Client: My target is the ribosomal silencing factor RsfS from a Schekmanbacteria bacterium: MRRKYIYKEGNFLGKEPVKKIKKKRSESLTSKQIVLKAAEFALEKKALDPVLYDVRKITSIADYFFICHGSSDKNVKSIAENIVEEFKKRGIYAISVDGFLLCQWIVIDYGDVVIHIFQKETRDYYNLEGIWGDAKTLKIPA

My starting design is a 63-residue minibinder: QKKKDIIAEAEEVVRRKYGYESEESKKVEAVKNDIEKVIKVLEEIAEKYESKMLRFLVLLLEQ

This is the structural model for those sequences.
């Protein structure tokens, strides 16, 4: 690492903190923080059997997947709506929200975090989780 | 039978997102009975539109 001295960051420009703080971190979260909050929001609406997968070393699709199921079509919708609404309050917007047939499987894309909310029967039938058998899981805080 | 269900879901996704009469929808309809061809078509659509939903359906078909 030779002599690549970045003029703006050196001792000459140690006063760049104003540029770096021009906008407070208003809801700018890491992908790990986003997926953990998504799990929290899902549990507020009684999400069942939630699992967080760390997929950074397995696929380029995202950093993390959150997967859960609801107890009914209504509950699946309620979980999805709460996640989207709570993130929206914090200035975080989904790239897409996609629902398959009558809320049996909803996919919410936050870029580096992808959220899957299933009905139980649909979760078991497609077994998306079987694809990620080698992924590490993250503990969901109580 | 599972793969047939996945293909039907993917076709519906393409129709809803990109239009019932779109070129994407027509391509899927034309090849939906050939799993190797439908995977290729869906991969192309998923890449073009950066659709993670279609990407997941393709992964299920590749199982």
């Amino acid at each position: 690492m030779r002599r690549k001295y970045i003029y703006k960051e050196g001792n000459f420009l140690g006063k760049e903190p104003v540029k770096k703080i021009k906008k407070k971190r208003s809801e700018s979260l890491t992908s790990k923080q986003i997926v953990l909050k998504a799990a929290e929001f899902a549990l507020e609406k009684k999400a069942l059997d939630p699992v967080l997968y760390d997929v950074r070393k397995i696929t380029s699709i995202a950093d993390y997947f959150f997967i859960c199921h609801g107890s009914s079509d209504k509950n699946v919708k309620s979980i999805a709506e709460n996640i989207v609404e709570e993130f929206k309050k914090r200035g975080i917007y989904a790239i897409s929200v996609d629902g398959f047939l009558l809320c049996q499987w909803i996919v919410i894309d936050y870029g580096d975090v992808v959220i899957h909310i299933f009905q139980k029967e649909t979760r078991d039938y497609y077994n998306l989780e079987g694809i990620w058998g080698d992924a590490k899981t993250l503990k969901i805080p109580a | 039978q599972k793969k047939k269900d996945i293909i039907a879901e993917a076709e519906e996704v393409v129709r809803r997102k990109y239009g019932y009469e779109s070129e994407e929808s027509k391509k899927v309809e034309a090849v939906k009975n050939d799993i190797e061809k439908v995977i290729k078509v869906l991969e192309e659509i998923a890449e073009k539109y950066e659709s993670k939903m279609l990407r997941f359906l393709v992964l299920l078909l590749e199982q």

Where do they meet?

Consultant: Binder helix 4 lies against a hydrophobic patch that includes target I61, F65, W105, L128 and W132. Helix 1 reaches target Y125, Y126 and the acidic D98. The structures and binding outcomes here are all computed from models, not measured.

Client: Is D5K/V13E in the binder a gain-of-affinity change?

Consultant: No, predicted affinity is about unchanged. In helix 1, K5 still touches target Y125 but loses aspartate's hydrogen bond, and E13 puts negative charge near target D98. Neither is kept.

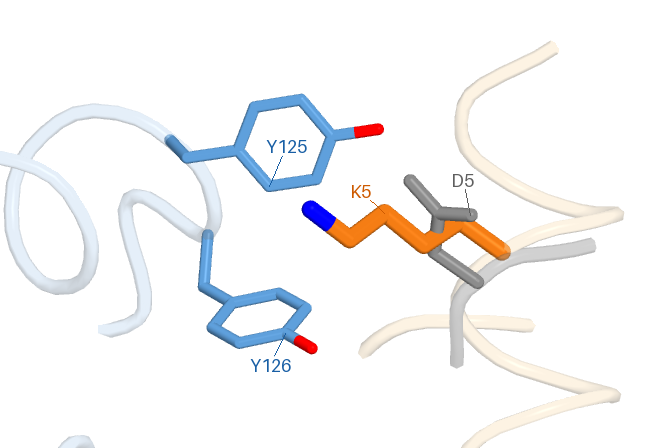
D5K beside target Y125 and Y126, with the old side chain gray, the new one orange and target residues blue. Only one of the repeated predictions is pictured each time, with dashes for its possible hydrogen bonds; the text goes by what most predictions agree on, which may be fewer bonds.

Client: Would I6L/R16D lose grip on the target?

Consultant: No, its predicted grip tightens, making it the best design so far. L6 rests on target Y126 as isoleucine did, and neither residue at 16 makes a steady contact. Binder L60 gains target I131, but the two helix 1 mutations can't be credited separately.

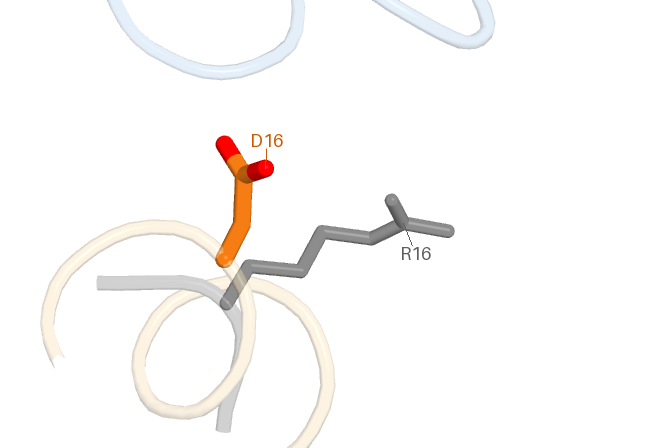
R16D, with no target residue close enough to draw.

Client: Is M53F better, worse or the same as that design?

Consultant: Worse, by prediction. In helix 4, phenylalanine meets target D98, W105 and V107 as methionine did, but binder F56 loses target V107. The rigid ring may disturb its neighbor in this design.

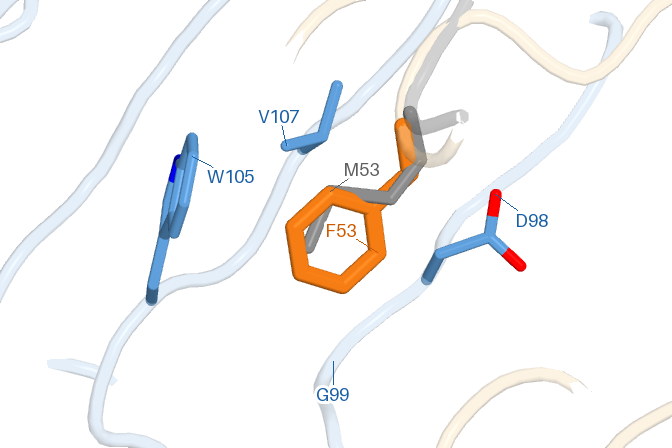
M53F with target D98, G99, W105 and V107.

Client: Does F56V gain affinity?

Consultant: No, predicted affinity falls sharply and the binder shifts. Valine keeps target W105, H116 and L128 but loses I61, F65, V107, V114 and W132. It is probably too small to fill this hydrophobic pocket.

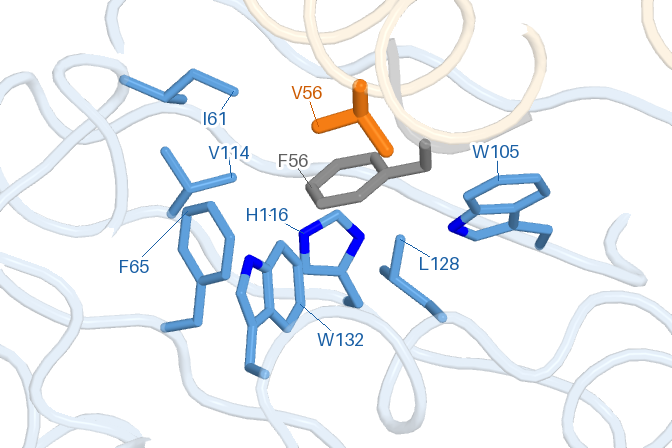
F56V amid target I61, F65, W105, V114, H116, L128 and W132.

Client: Would V13L/M53F/F56L/L59I lose grip?

Consultant: Yes, its modelled grip loosens greatly. L13 makes no steady contact, while F53 adds target F100 and I59 adds target I61. L56 loses target W105, V114, L128 and W132. An underfilled pocket is again plausible, though four mutations share the result.

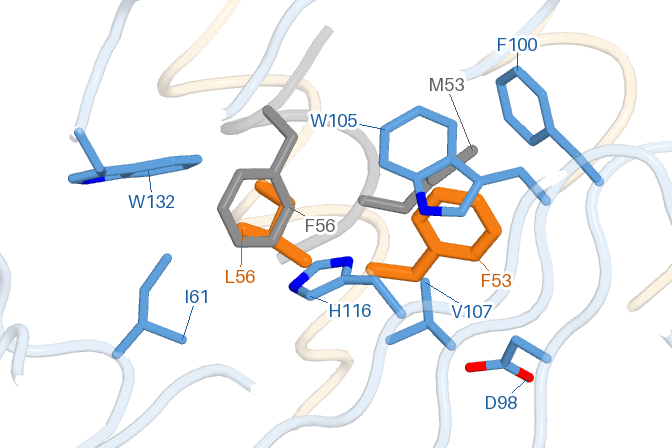
F56L and M53F with target I61, D98, F100, W105, V107, H116 and W132.

Client: How does E12W/K52R/R55F/L59Y compare with the best design so far?

Consultant: It is predicted to be far worse, and the binder moves. W12 finds no steady partner. R52 keeps lysine's backbone hydrogen bonds and salt bridge to target D109, but stops packing against target I61. F55 still touches I61, and Y59 adds target I131. The added bulk may fit poorly, but no single cause is isolated.

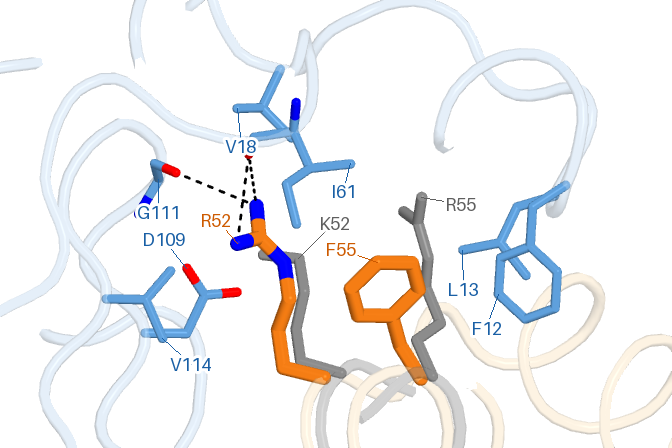
K52R and R55F, with the old binder laid onto the new pose, near target F12, L13, V18, I61, D109, G111 and V114.

Client: Is Q63T a gain-of-affinity mutation?

Consultant: No, it reduces predicted affinity. The binder's last residue touches target I131 either way, so the contacts don't explain the drop.

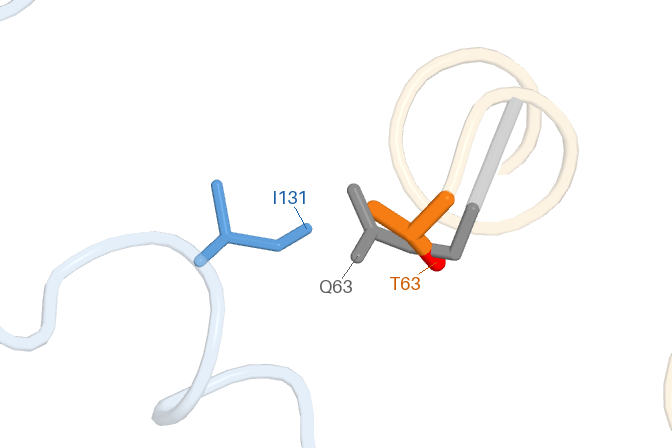
Q63T beside target I131.

Client: If K17P were made, would the binder lose grip?

Consultant: Yes, its grip is expected to loosen. Lysine's salt bridge to target D98 disappears, proline only grazes target R2, and the binder shifts. Losing the charge pair probably matters, and proline may also distort helix 1.

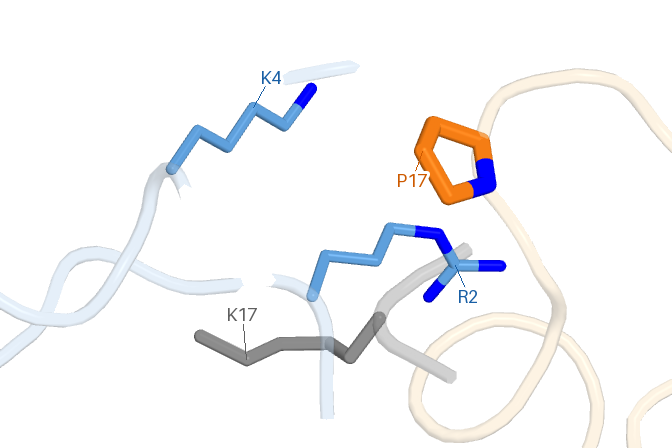
K17P near target R2 and K4, with the old binder laid onto the new pose.

Client: Is L57F better, worse or the same?

Consultant: Worse, in the model. This helix 4 residue keeps target W105 and adds F100, but the binder shifts, with K52 losing target V114 and F56 losing target V107. The larger ring may pull its neighbors out of place.

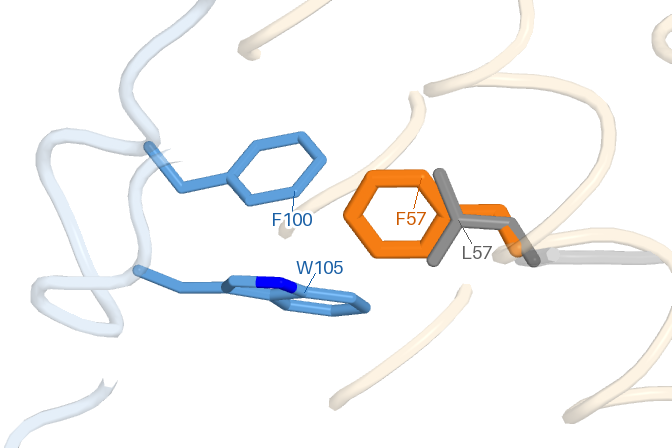
L57F with target F100 and W105.

Client: Does Q63F gain affinity?

Consultant: No, predicted affinity drops, although the ring keeps target I131 and adds G130. The contacts give no clear reason why glutamine outdoes both replacements.

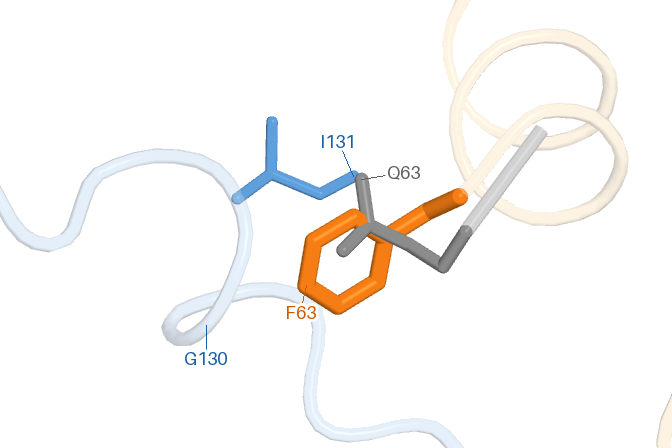
Q63F beside target G130 and I131.

Client: Would L59V lose its hold?

Consultant: Yes, its predicted hold weakens. Valine keeps target W132 and adds I131, but the binder shifts and F56 loses target V107. Leucine's shape may seat helix 4 better.

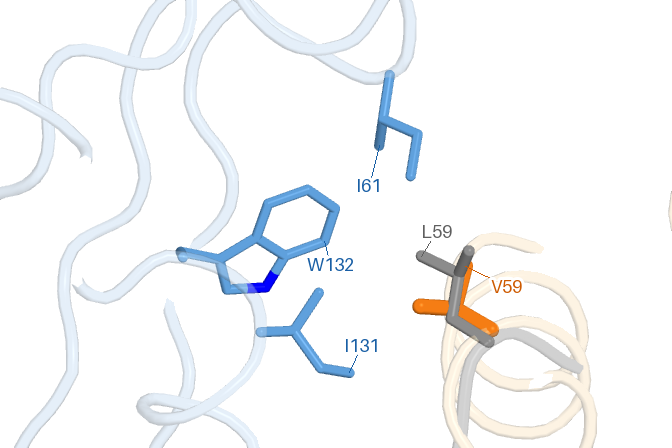
L59V with target I61, I131 and W132.

Client: Is S51N better, worse or the same?

Consultant: Better, by prediction, so it becomes the best design so far. Serine, in the loop before helix 4, has no steady contact, while asparagine brushes target D98. Binder K17 gains a hydrogen bond to target S96, though K52 loses target V114. The benefit may come from a better-arranged polar edge.

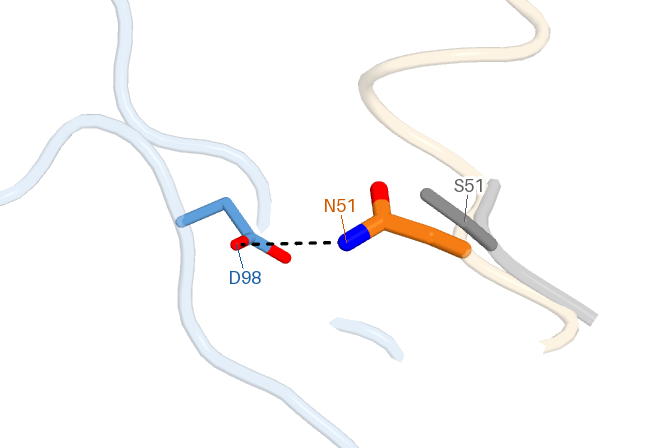
S51N near target D98.

Client: Does K2R/E9L/E11L/R55T gain affinity?

Consultant: Yes, predicted affinity improves, and all four carry forward. Binder R2 hydrogen-bonds to the backbone of target Y126 as well as Y125. L9 settles against target W105, which glutamate only skimmed. L11 makes no steady contact, and position 55 trades target I61 for Y5. Binder E47 also gains a salt bridge to target K4. Leucine plausibly suits the tryptophan's nonpolar face, but the credit can't be divided.

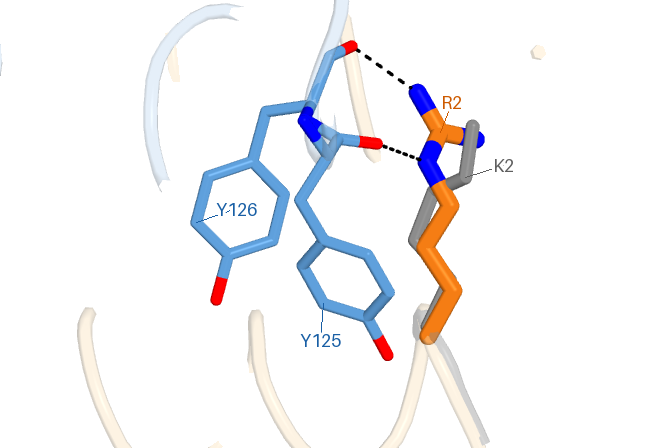
K2R with target Y125 and Y126, the old binder laid onto the new pose.

Client: Would L6W lose grip?

Consultant: Yes, its predicted grip loosens greatly. Tryptophan still touches target Y126, but binder R2 loses both its hydrogen bond and its packing there. The bulky ring probably crowds the arginine out.

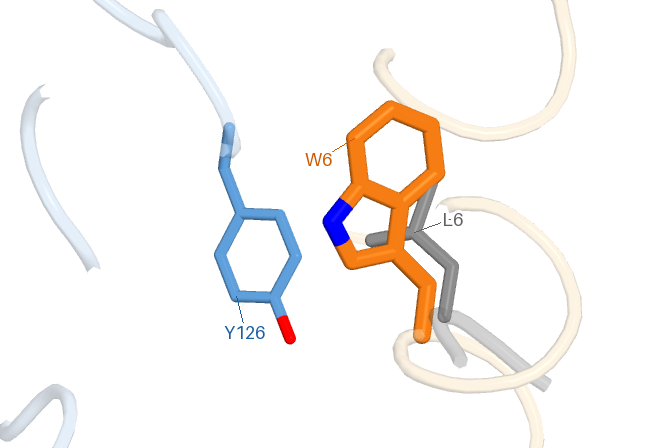
L6W beside target Y126.

Client: On the best design so far, is M53F better, worse or the same?

Consultant: About the same this time, by prediction, so methionine stays. F53 loses target G99, binder F56 loses target W105, and hydrogen bonds from binder K17 to target S96 and binder N51 to target D98 go. New contacts from binder D5 and L9 to target Y126 may compensate.

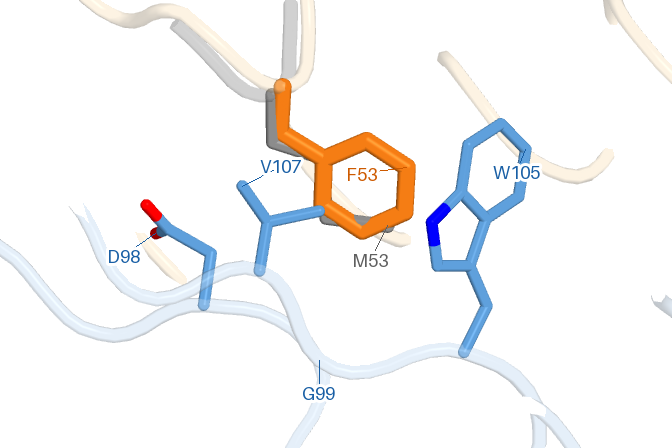
M53F with target D98, G99, W105 and V107.

Client: Is V13I a gain-of-affinity mutation?

Consultant: No, predicted affinity is about level, so valine stays. Valine has no steady contact and isoleucine only skims target D98 and G99, while binder M53 loses G99. This position seems peripheral.

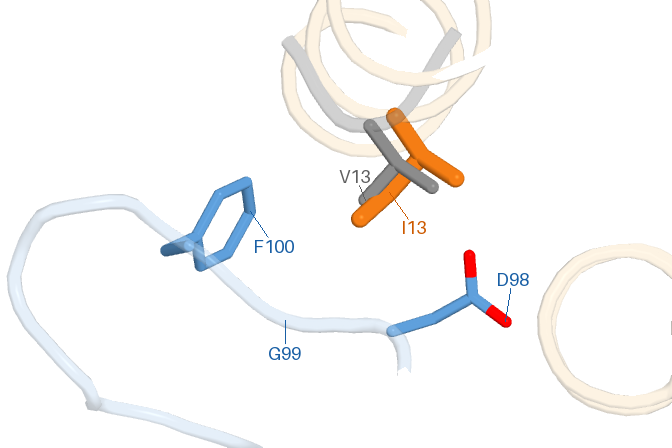
V13I near target D98, G99 and F100.

Client: Would E36P/M53F lose grip?

Consultant: No, its modelled grip stays about the same, and neither mutation is kept. Position 36, in helix 3, has no steady target contact before or after. F53 again loses target G99, and binder N51 and F56 lose target D98 and W105 respectively.

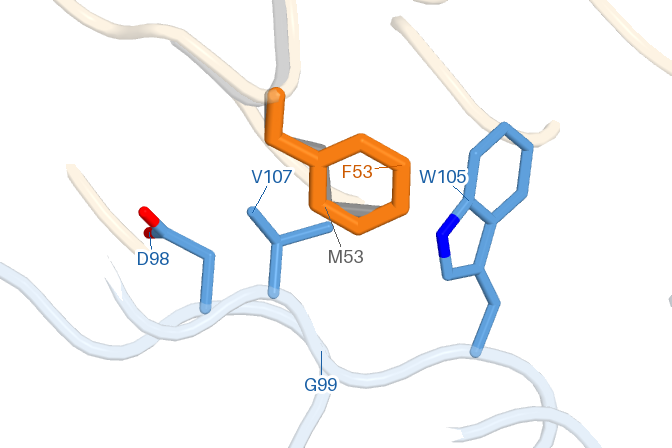
M53F from the E36P/M53F variant, with target D98, G99, W105 and V107.

Client: Is K17S/M53F better, worse or the same?

Consultant: Worse, by prediction. Serine hydrogen-bonds to target D98 but gives up lysine's salt bridge and its bond to target S96. F53 keeps methionine's partners, while binder F56 loses target W105 and L60 loses target Y126. Since M53F alone is about neutral on this design, losing the lysine is the likelier cause.

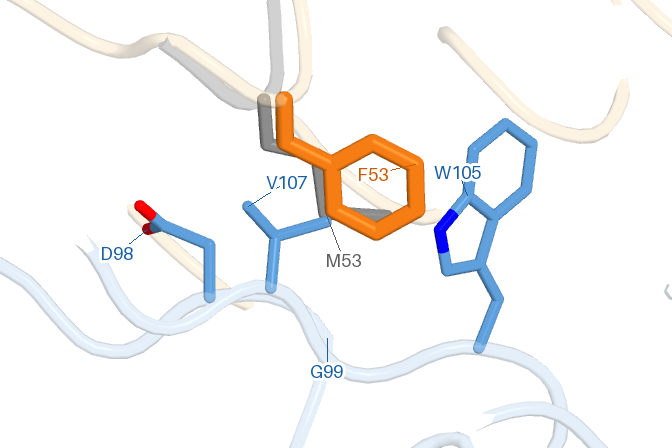
M53F from the K17S/M53F variant, with target D98, G99, W105 and V107.

Client: Which design is best overall?

Consultant: The one carrying K2R/I6L/E9L/E11L/R16D/S51N/R55T, which is predicted to bind far better than the start, with a confidently modelled interface: QRKKDLIALALEVVRDKYGYESEESKKVEAVKNDIEKVIKVLEEIAEKYENKMLTFLVLLLEQ

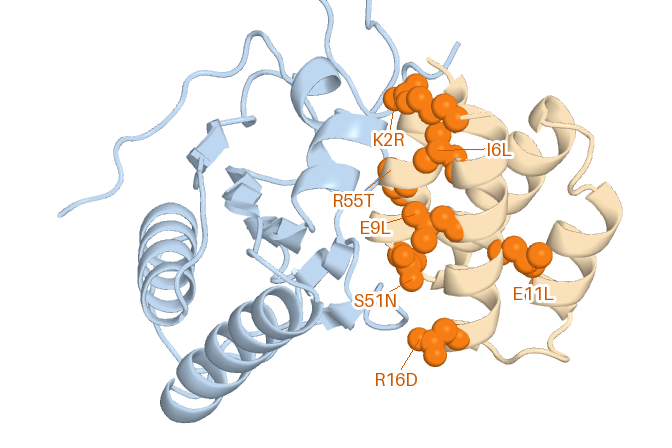
The final complex, with the target pale blue, the binder pale orange and side chains that differ from the start as orange spheres.

Client: What does this target want from a binder?

Consultant: The predictions favor phenylalanine at binder position 56, filling the hydrophobic pocket, with leucines at 57, 59 and 60 around it and methionine at 53, where phenylalanine brings no gain. Around that core they favor polar partners: binder K17 and N51 at target D98, binder K52 at target D109, and glutamine at 63. In helix 1, the best design sets R2 and L6 against target Y126 and L9 against target W105, though each arrives with other mutations.

They argue against shrinking binder residue 56, removing the positive charge at 17, or putting tryptophan at 6, phenylalanine at 57 or valine at 59. An extra contact seems to be worth little if it unseats the existing ones.